# Side-chain changes in a nanobody against Asuc_1977

The target is the UPF0235 protein Asuc_1977 from Actinobacillus succinogenes: MTAVEQTADGIRLRIMLQPKASKDAIIGLHDEELKISITAPPVDGAANAHLIKYLSKAFKVPKSAVQLEKGELNRHKQVFIPAPKIIPEAVRQLLDNP

The starting nanobody is: EVQLVESGGGVVQPGGSLRLSCAASGFTLSDYSVYWYRQAAGIERELIASIYLDGRIKYVDSVKGRFTISRDNSENTMYLQMNSLRAEDTGLYYCAAFKQINLRSGEHAFYWGQGTLVTVSS

A model of the two together, with the target as the first chain:
């Protein structure tokens, strides 16, 4: 399983989430997951909502389009983003260099 | 030349039904995943229903059980059947079609309709 998987309909991310960070950022590959930092506290609801908002902005899709498929209660998340308007450079680089 | 055109919007009472249509021209709709979005005043646009290329259908919770997305590939048209309408369903409804062409280059085709207005009022 890869950190970033392209489908015909969009992109699937296997994320290792780091909450309570100094900034929101896609950090890079970490143990075959995409490490993402967020400033929100490590409370599951707040962290999930913040991650969804961050990904919505990064991929330029509505928040309702960002689907948390797995990991609602842990830091290891699987997210699907259908019809992304853009793909962030850090993610594009992983697709180019699998 | 590529177009998606929505129709079927209008004014309806709470509890009523509407069927929205979205006709595609200039491309073959069956090659695309298809979506309905809505936007109410003062609220961000919301993706509410999807048909993916693998046939999977997904709805947001607020419309699940009330709305049905479908498509007729022989007519190059997709639909949204809306039942048990509520005041909060009022908004502008958009259809869209998406296809990844080249993920590495970021190339994709993404088409939107112009929207059809649905007003649910007593």

Residues are numbered sequentially along each chain, not by an antibody scheme. All structures and outcomes here are computed predictions, untested by experiment.

The site spans several loops and strands of the target. The binder's CDR1, CDR2 and CDR3 gather around the target's A8 and acidic D9, while the binder's aromatic Y35, Y52 and F98 cover a largely nonpolar patch formed by target F80, P82, A83 and P84. Framework residues Y37 and L47 meet target P62, S64 and A65, and CDR3 reaches out to target Q6, R92 and D96.

Each mutant makes one change to the parent, meaning the best binder design up to that point.

## F to Y at position 110

Changing F to Y at position 110 leaves the score about level with the parent's. This CDR3 ring rests against target A83, and as tyrosine it also reaches target K85. The added contact brings no evident benefit, and F110 stays.

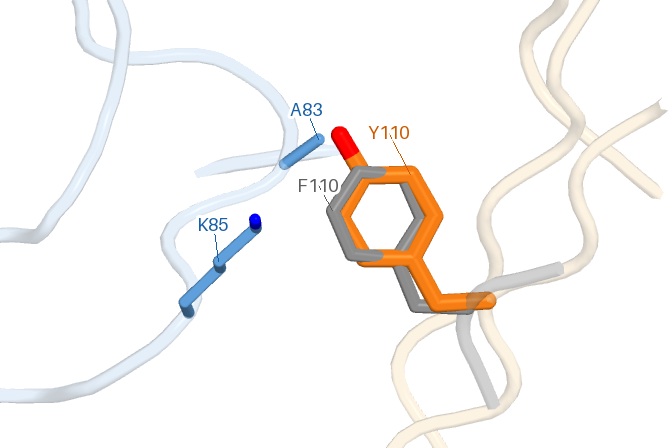
F to Y at position 110 beside target A83 and K85, with the old side chain in gray, the new one in orange and target residues in blue. Only one of the repeated predictions is pictured each time, with dashes for its possible hydrogen bonds; the discussion ignores those that don't recur across predictions.

## F to V at position 98

With F to V at position 98, computed binding hardly moves. The CDR3 phenylalanine lies against target D9, A83 and P84, whereas valine only grazes A83. New contacts elsewhere, including a hydrogen bond from binder Q100 to the backbone of target A8, may offset the lost ring. The change is not kept.

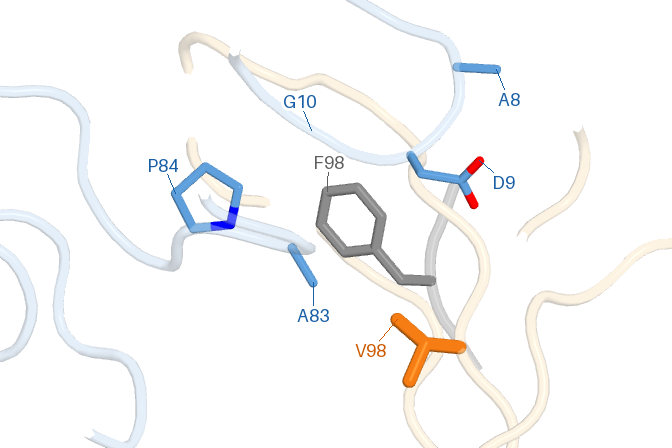
F to V at position 98, with target A8, D9, G10, A83 and P84.

## D to R at position 54

The mutant with D to R at position 54 scores below the parent. In CDR2, D54 sits near the like charge of target D9, so a positive residue might seem helpful. Yet the arginine cannot be placed reliably, which leaves no contacts to explain the drop. D54 remains.

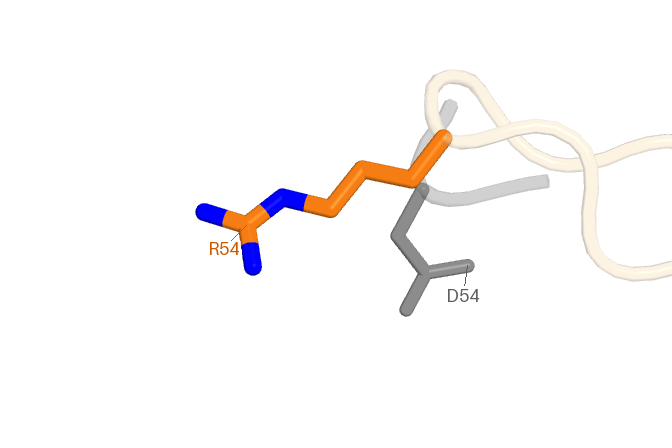
D to R at position 54, with no target residue near enough to draw.

## F to Y at position 98

Swapping F to Y at position 98 produces a near tie in the prediction. Tyrosine covers target D9, A83 and P84 just as phenylalanine does, and its hydroxyl finds no hydrogen-bond partner on the target. The two rings appear interchangeable here, and the parent keeps F98.

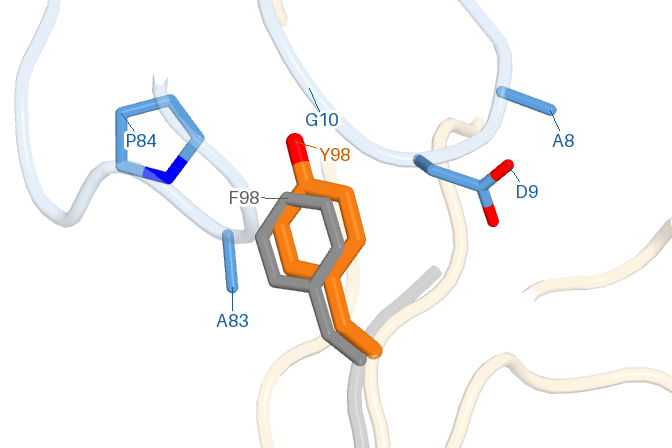
F to Y at position 98 among target A8, D9, G10, A83 and P84.

## L to F at position 103

After L to F at position 103, the design scores much as the parent does. The CDR3 leucine touches target Q6, and the larger ring extends across target T7 and A8 too. Covering more of this stretch apparently adds little, so L103 is retained.

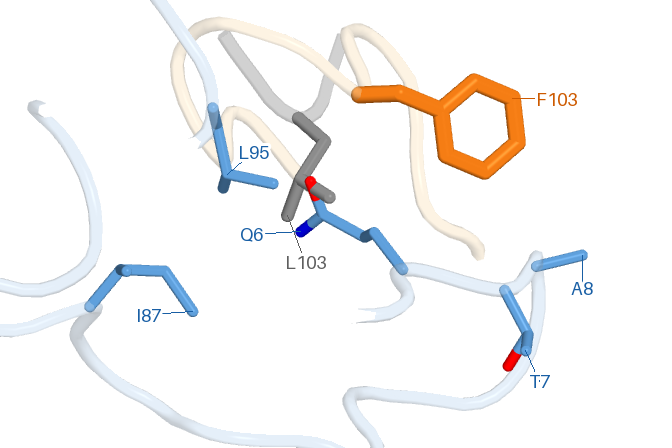
L to F at position 103, with target Q6, T7, A8, I87 and L95.

## Y to F at position 52

Changing Y to F at position 52 puts the mutant ahead in the prediction, and it becomes the parent. The CDR2 ring still sits against target D9, F80 and P82, but gives up its hydrogen bond to target Q67. The ring is probably the useful part: a hydroxyl at an interface must shed water, and this hydrogen bond may not repay that cost.

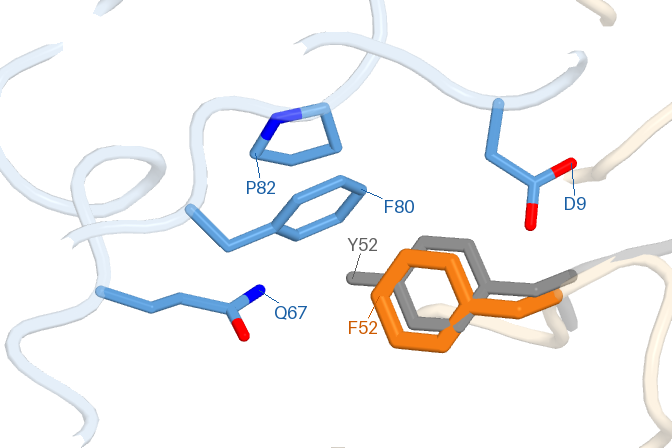
Y to F at position 52, with target D9, Q67, F80 and P82.

## F to L at position 110

With F to L at position 110, the mutant comes out roughly even with the parent. Phenylalanine now contacts target A83 and K85, and leucine keeps only K85. Binder E44 gains contact with target P62 and K63, while binder F52 leaves target P82. These shifts may cancel, and the parent is unchanged.

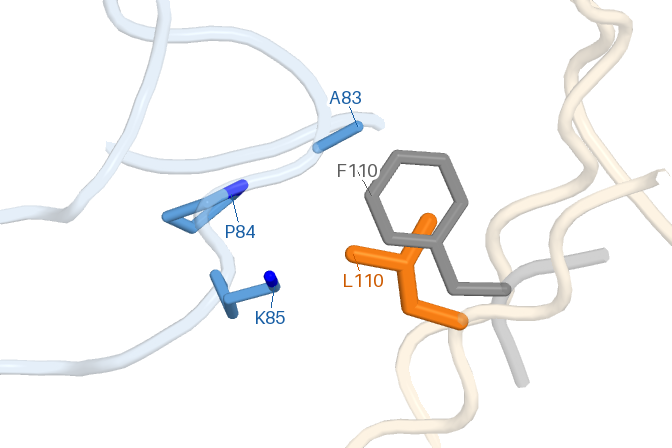
F to L at position 110 beside target A83, P84 and K85.

## L to D at position 53

The mutant with L to D at position 53 scores far below the parent and is dropped. This CDR2 leucine lies against target A8 and D9, and its backbone hydrogen-bonds to D9. Where the aspartate sits is uncertain, but trading a nonpolar contact for a negative charge beside target D9 is a plausible cause.

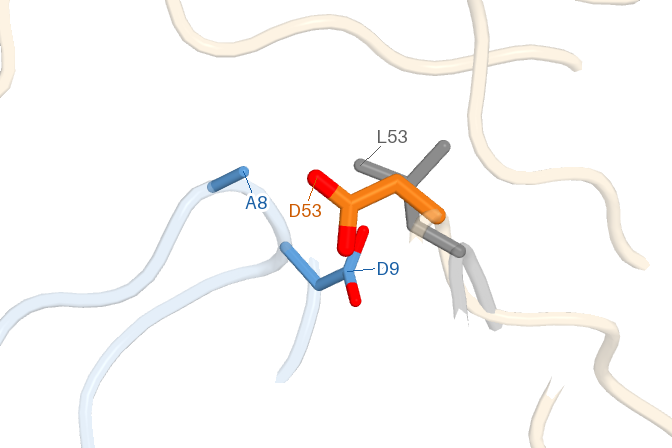
L to D at position 53, with target A8 and D9.

## Q to S at position 100

On changing Q to S at position 100, computed binding goes up, and this mutant becomes the parent. The CDR3 glutamine hydrogen-bonds to target Q6, touches target A8 and pairs with it backbone to backbone. Serine preserves all this and adds hydrogen bonds to the backbone of target T7 and A8. Its short side chain seems to hold a hydroxyl at a suitable distance from that loop. Binder H108 also gains a hydrogen bond to the backbone of target K85.

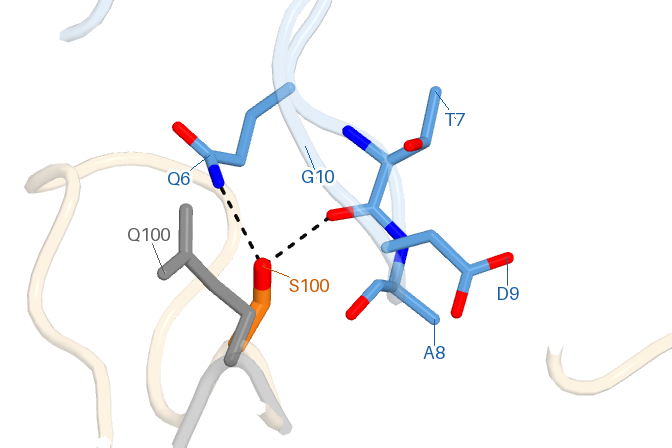
Q to S at position 100 along target Q6 through G10.

## L to D at position 53, with S100 present

In this parent, L to D at position 53 comes out behind in the prediction. Aspartate retains the contact with target A8 and the backbone hydrogen bond to target D9, but replaces leucine's packing against D9 with a nearby like charge. That supports repulsion as a reason for both aspartate results. L53 stays.

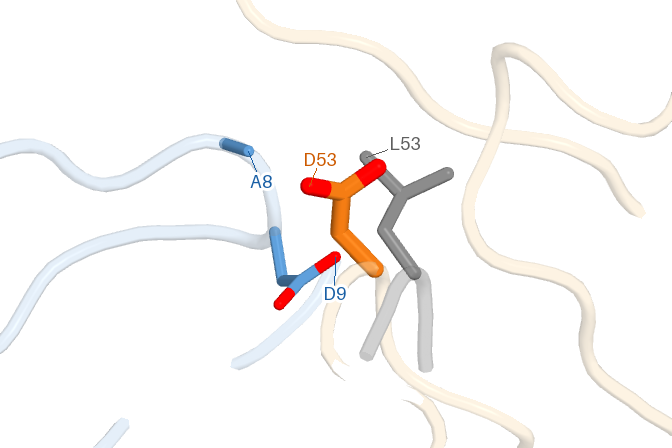
L to D at position 53 next to target A8 and D9.

## Y to N at position 35

Changing Y to N at position 35 sends computed binding sharply down. The CDR1 tyrosine covers target P82 and A83, while the smaller, polar asparagine only brushes A83. Binder F52 also loses target P82, and binder S100 loses its backbone pairing with target A8. The ring probably both covers the patch and steadies the surrounding interface, and it is retained.

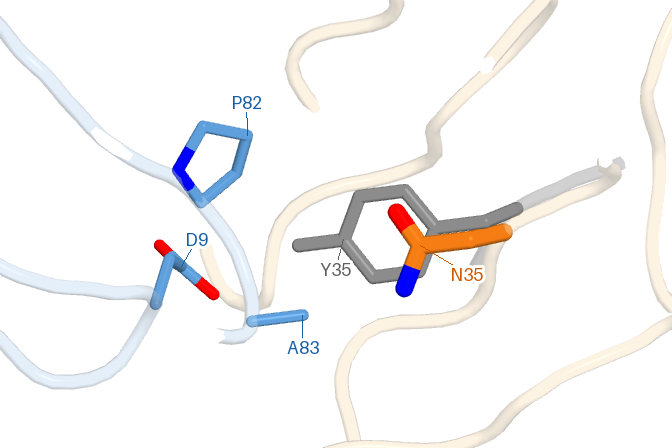
Y to N at position 35, with target D9, P82 and A83.

## F to L at position 110, with S100 present

Here the mutant with F to L at position 110 scores far above the parent and replaces it. Leucine again keeps target K85 and gives up target A83. Binder E44, F98 and S100 gain packing against target P62, G10 and Q6, respectively.

The same change is neutral in the earlier parent, which differs only at position 100, so the benefit appears to depend on S100. Perhaps the smaller side chain lets CDR3 settle around the serine's hydrogen bonds, though the contacts alone do not explain so large a gain.

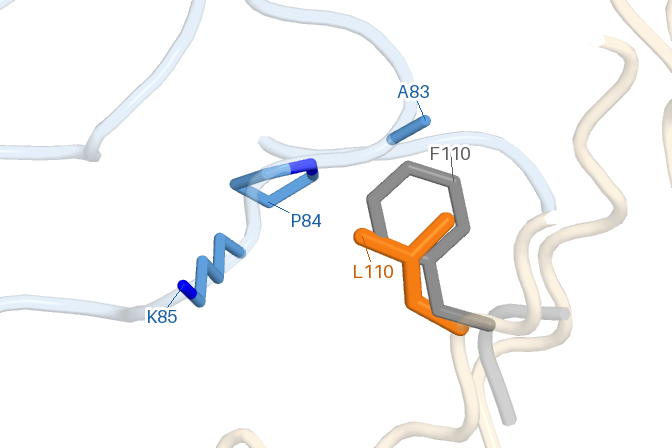
F to L at position 110, with target A83, P84 and K85.

## L to G at position 103

With L to G at position 103, the design falls behind in the prediction. Leucine rests on target Q6 and T7, whereas glycine has no lasting contact, and binder S100 loses its hydrogen bond to target Q6. Lost packing and a more flexible CDR3 could both contribute. The parent keeps L103.

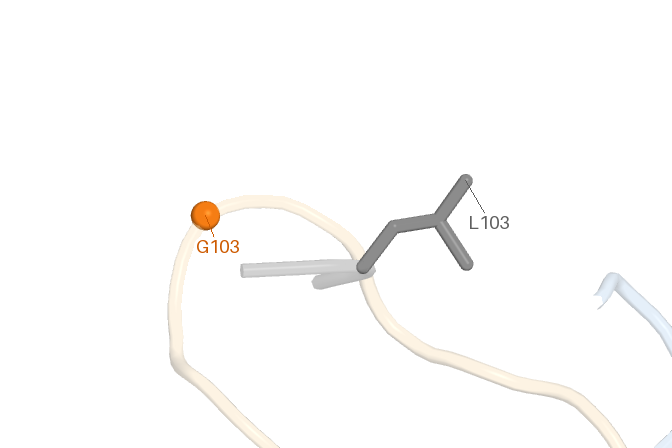
L to G at position 103, with the old binder overlaid on the new pose and no target residue near enough to draw.

## K to S at position 58

Changing K to S at position 58 makes little difference to computed binding. The CDR2 lysine leans on target Q67, and serine makes no consistent contact with the target. That interaction seems dispensable, but with nothing gained, K58 stays.

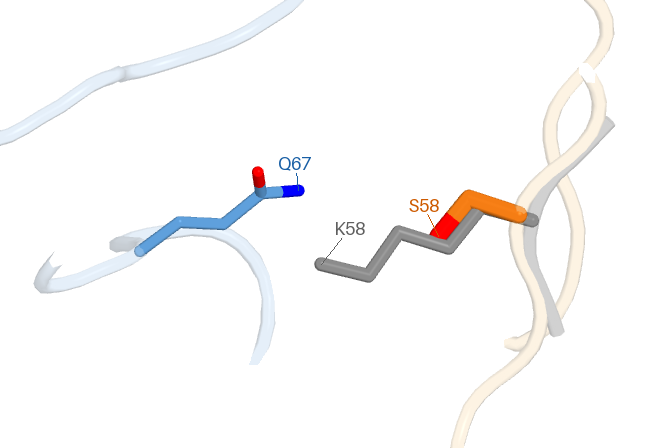
K to S at position 58 beside target Q67.

## F to W at position 98

The mutant with F to W at position 98 scores below the parent. Tryptophan keeps the contacts with target D9, G10, A83 and P84, adds target A8 and hydrogen-bonds to the backbone of target P84. However, binder S33 loses its hydrogen bond to target D9, and binder S100 loses bonds to the backbone of target T7 and A8. The bulkier ring may crowd this network, and it is not kept.

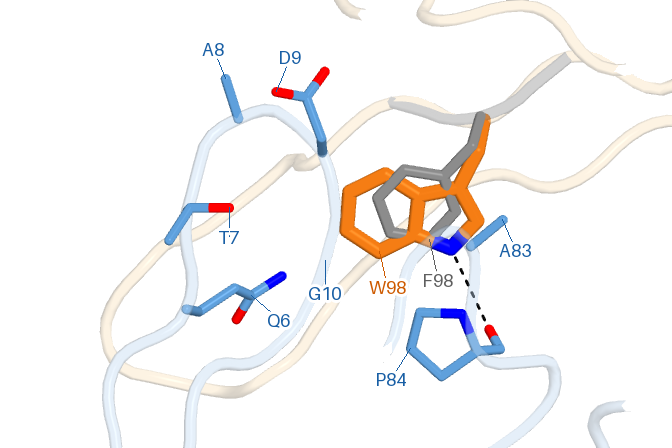
F to W at position 98, with target Q6 through G10, A83 and P84.

## L to F at position 53

After L to F at position 53, the prediction is about even. Phenylalanine reproduces leucine's contact with target A8 and backbone hydrogen bond to target D9, although binder S33 loses its own bond to D9. The position seems to accept either nonpolar side chain, and L53 remains.

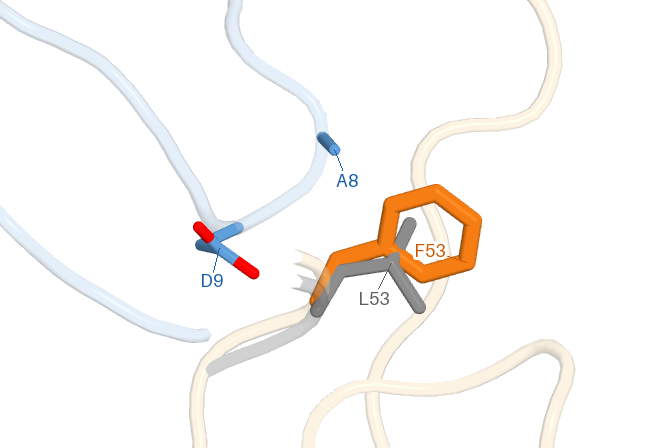
L to F at position 53, with target A8 and D9.

## E to Y at position 107

On changing E to Y at position 107, computed binding goes down. The backbone of this CDR3 glutamate hydrogen-bonds to target Q6, while tyrosine holds no stable contact. Binder S100 and G106 also lose their bonds to target Q6, though binder I101 gains one. Since the original contact uses the backbone, an altered loop shape is a likely cause. E107 stays.

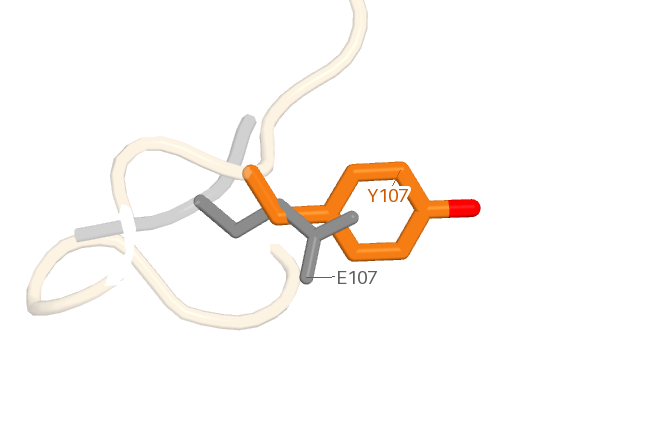
E to Y at position 107, with no target residue close enough to show.

## Y to F at position 35

The mutant with Y to F at position 35 scores about the same as the parent and is not adopted. Phenylalanine still covers target P82 and A83, although binder S33 loses its hydrogen bond to target D9 and binder S100 its backbone pairing with target A8. Set beside the asparagine result, this suggests that the ring matters more than the hydroxyl.

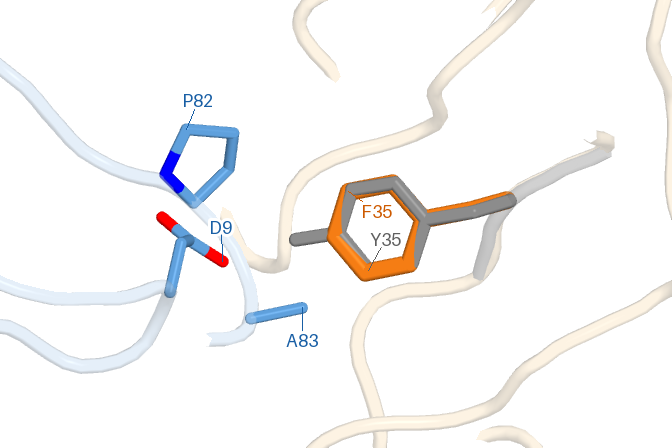
Y to F at position 35 beside target D9, P82 and A83.

## The changes carried forward

The best design combines Y to F at position 52, Q to S at position 100 and F to L at position 110. It comes out far ahead of the starting nanobody in the prediction, and its interface is modelled with confidence.

Its sequence is: EVQLVESGGGVVQPGGSLRLSCAASGFTLSDYSVYWYRQAAGIERELIASIFLDGRIKYVDSVKGRFTISRDNSENTMYLQMNSLRAEDTGLYYCAAFKSINLRSGEHALYWGQGTLVTVSS

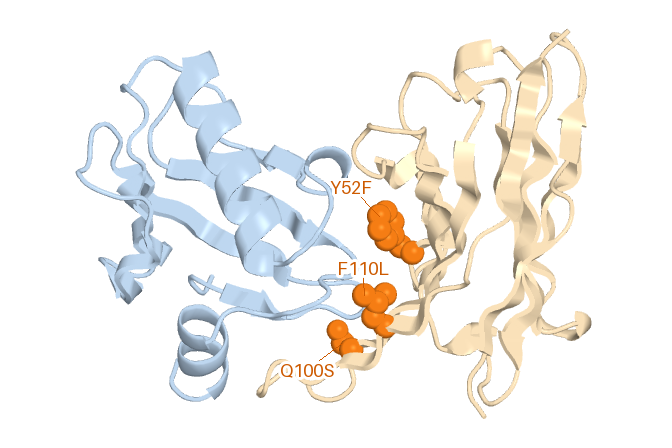
The whole final complex, with the target in pale blue, the binder in pale orange and the side chains that differ from the start as orange spheres.

## What this target wants from a binder

The predictions favor aromatic cover over the target patch from F80 to P84. Binder position 35 does well with tyrosine or phenylalanine, and position 52 prefers phenylalanine to tyrosine. Position 98 is more forgiving: valine and tyrosine match phenylalanine in the starting design, although tryptophan falls behind in a later parent.

Along target Q6 to D9, the predictions favor close hydrogen bonding flanked by nonpolar side chains. That means serine at binder position 100, leucine or phenylalanine at 53 and 103, and a CDR3 shape that presents the backbone of G106 and E107 to target Q6. Leucine at binder position 110, against target K85, is favored once S100 is present, so a neutral change can deserve another look after its loop is altered. Binder S33, Y37, E44, L47, R104 and H108 also contact the target, but their preferences are untested.

The changes to avoid, on these predictions, are aspartate at binder position 53 beside target D9, arginine at 54, asparagine in place of the ring at 35, tryptophan at 98, glycine at 103 and tyrosine at 107. A larger side chain that touches more of the target does not by itself raise predicted binding, particularly when nearby hydrogen bonds are lost.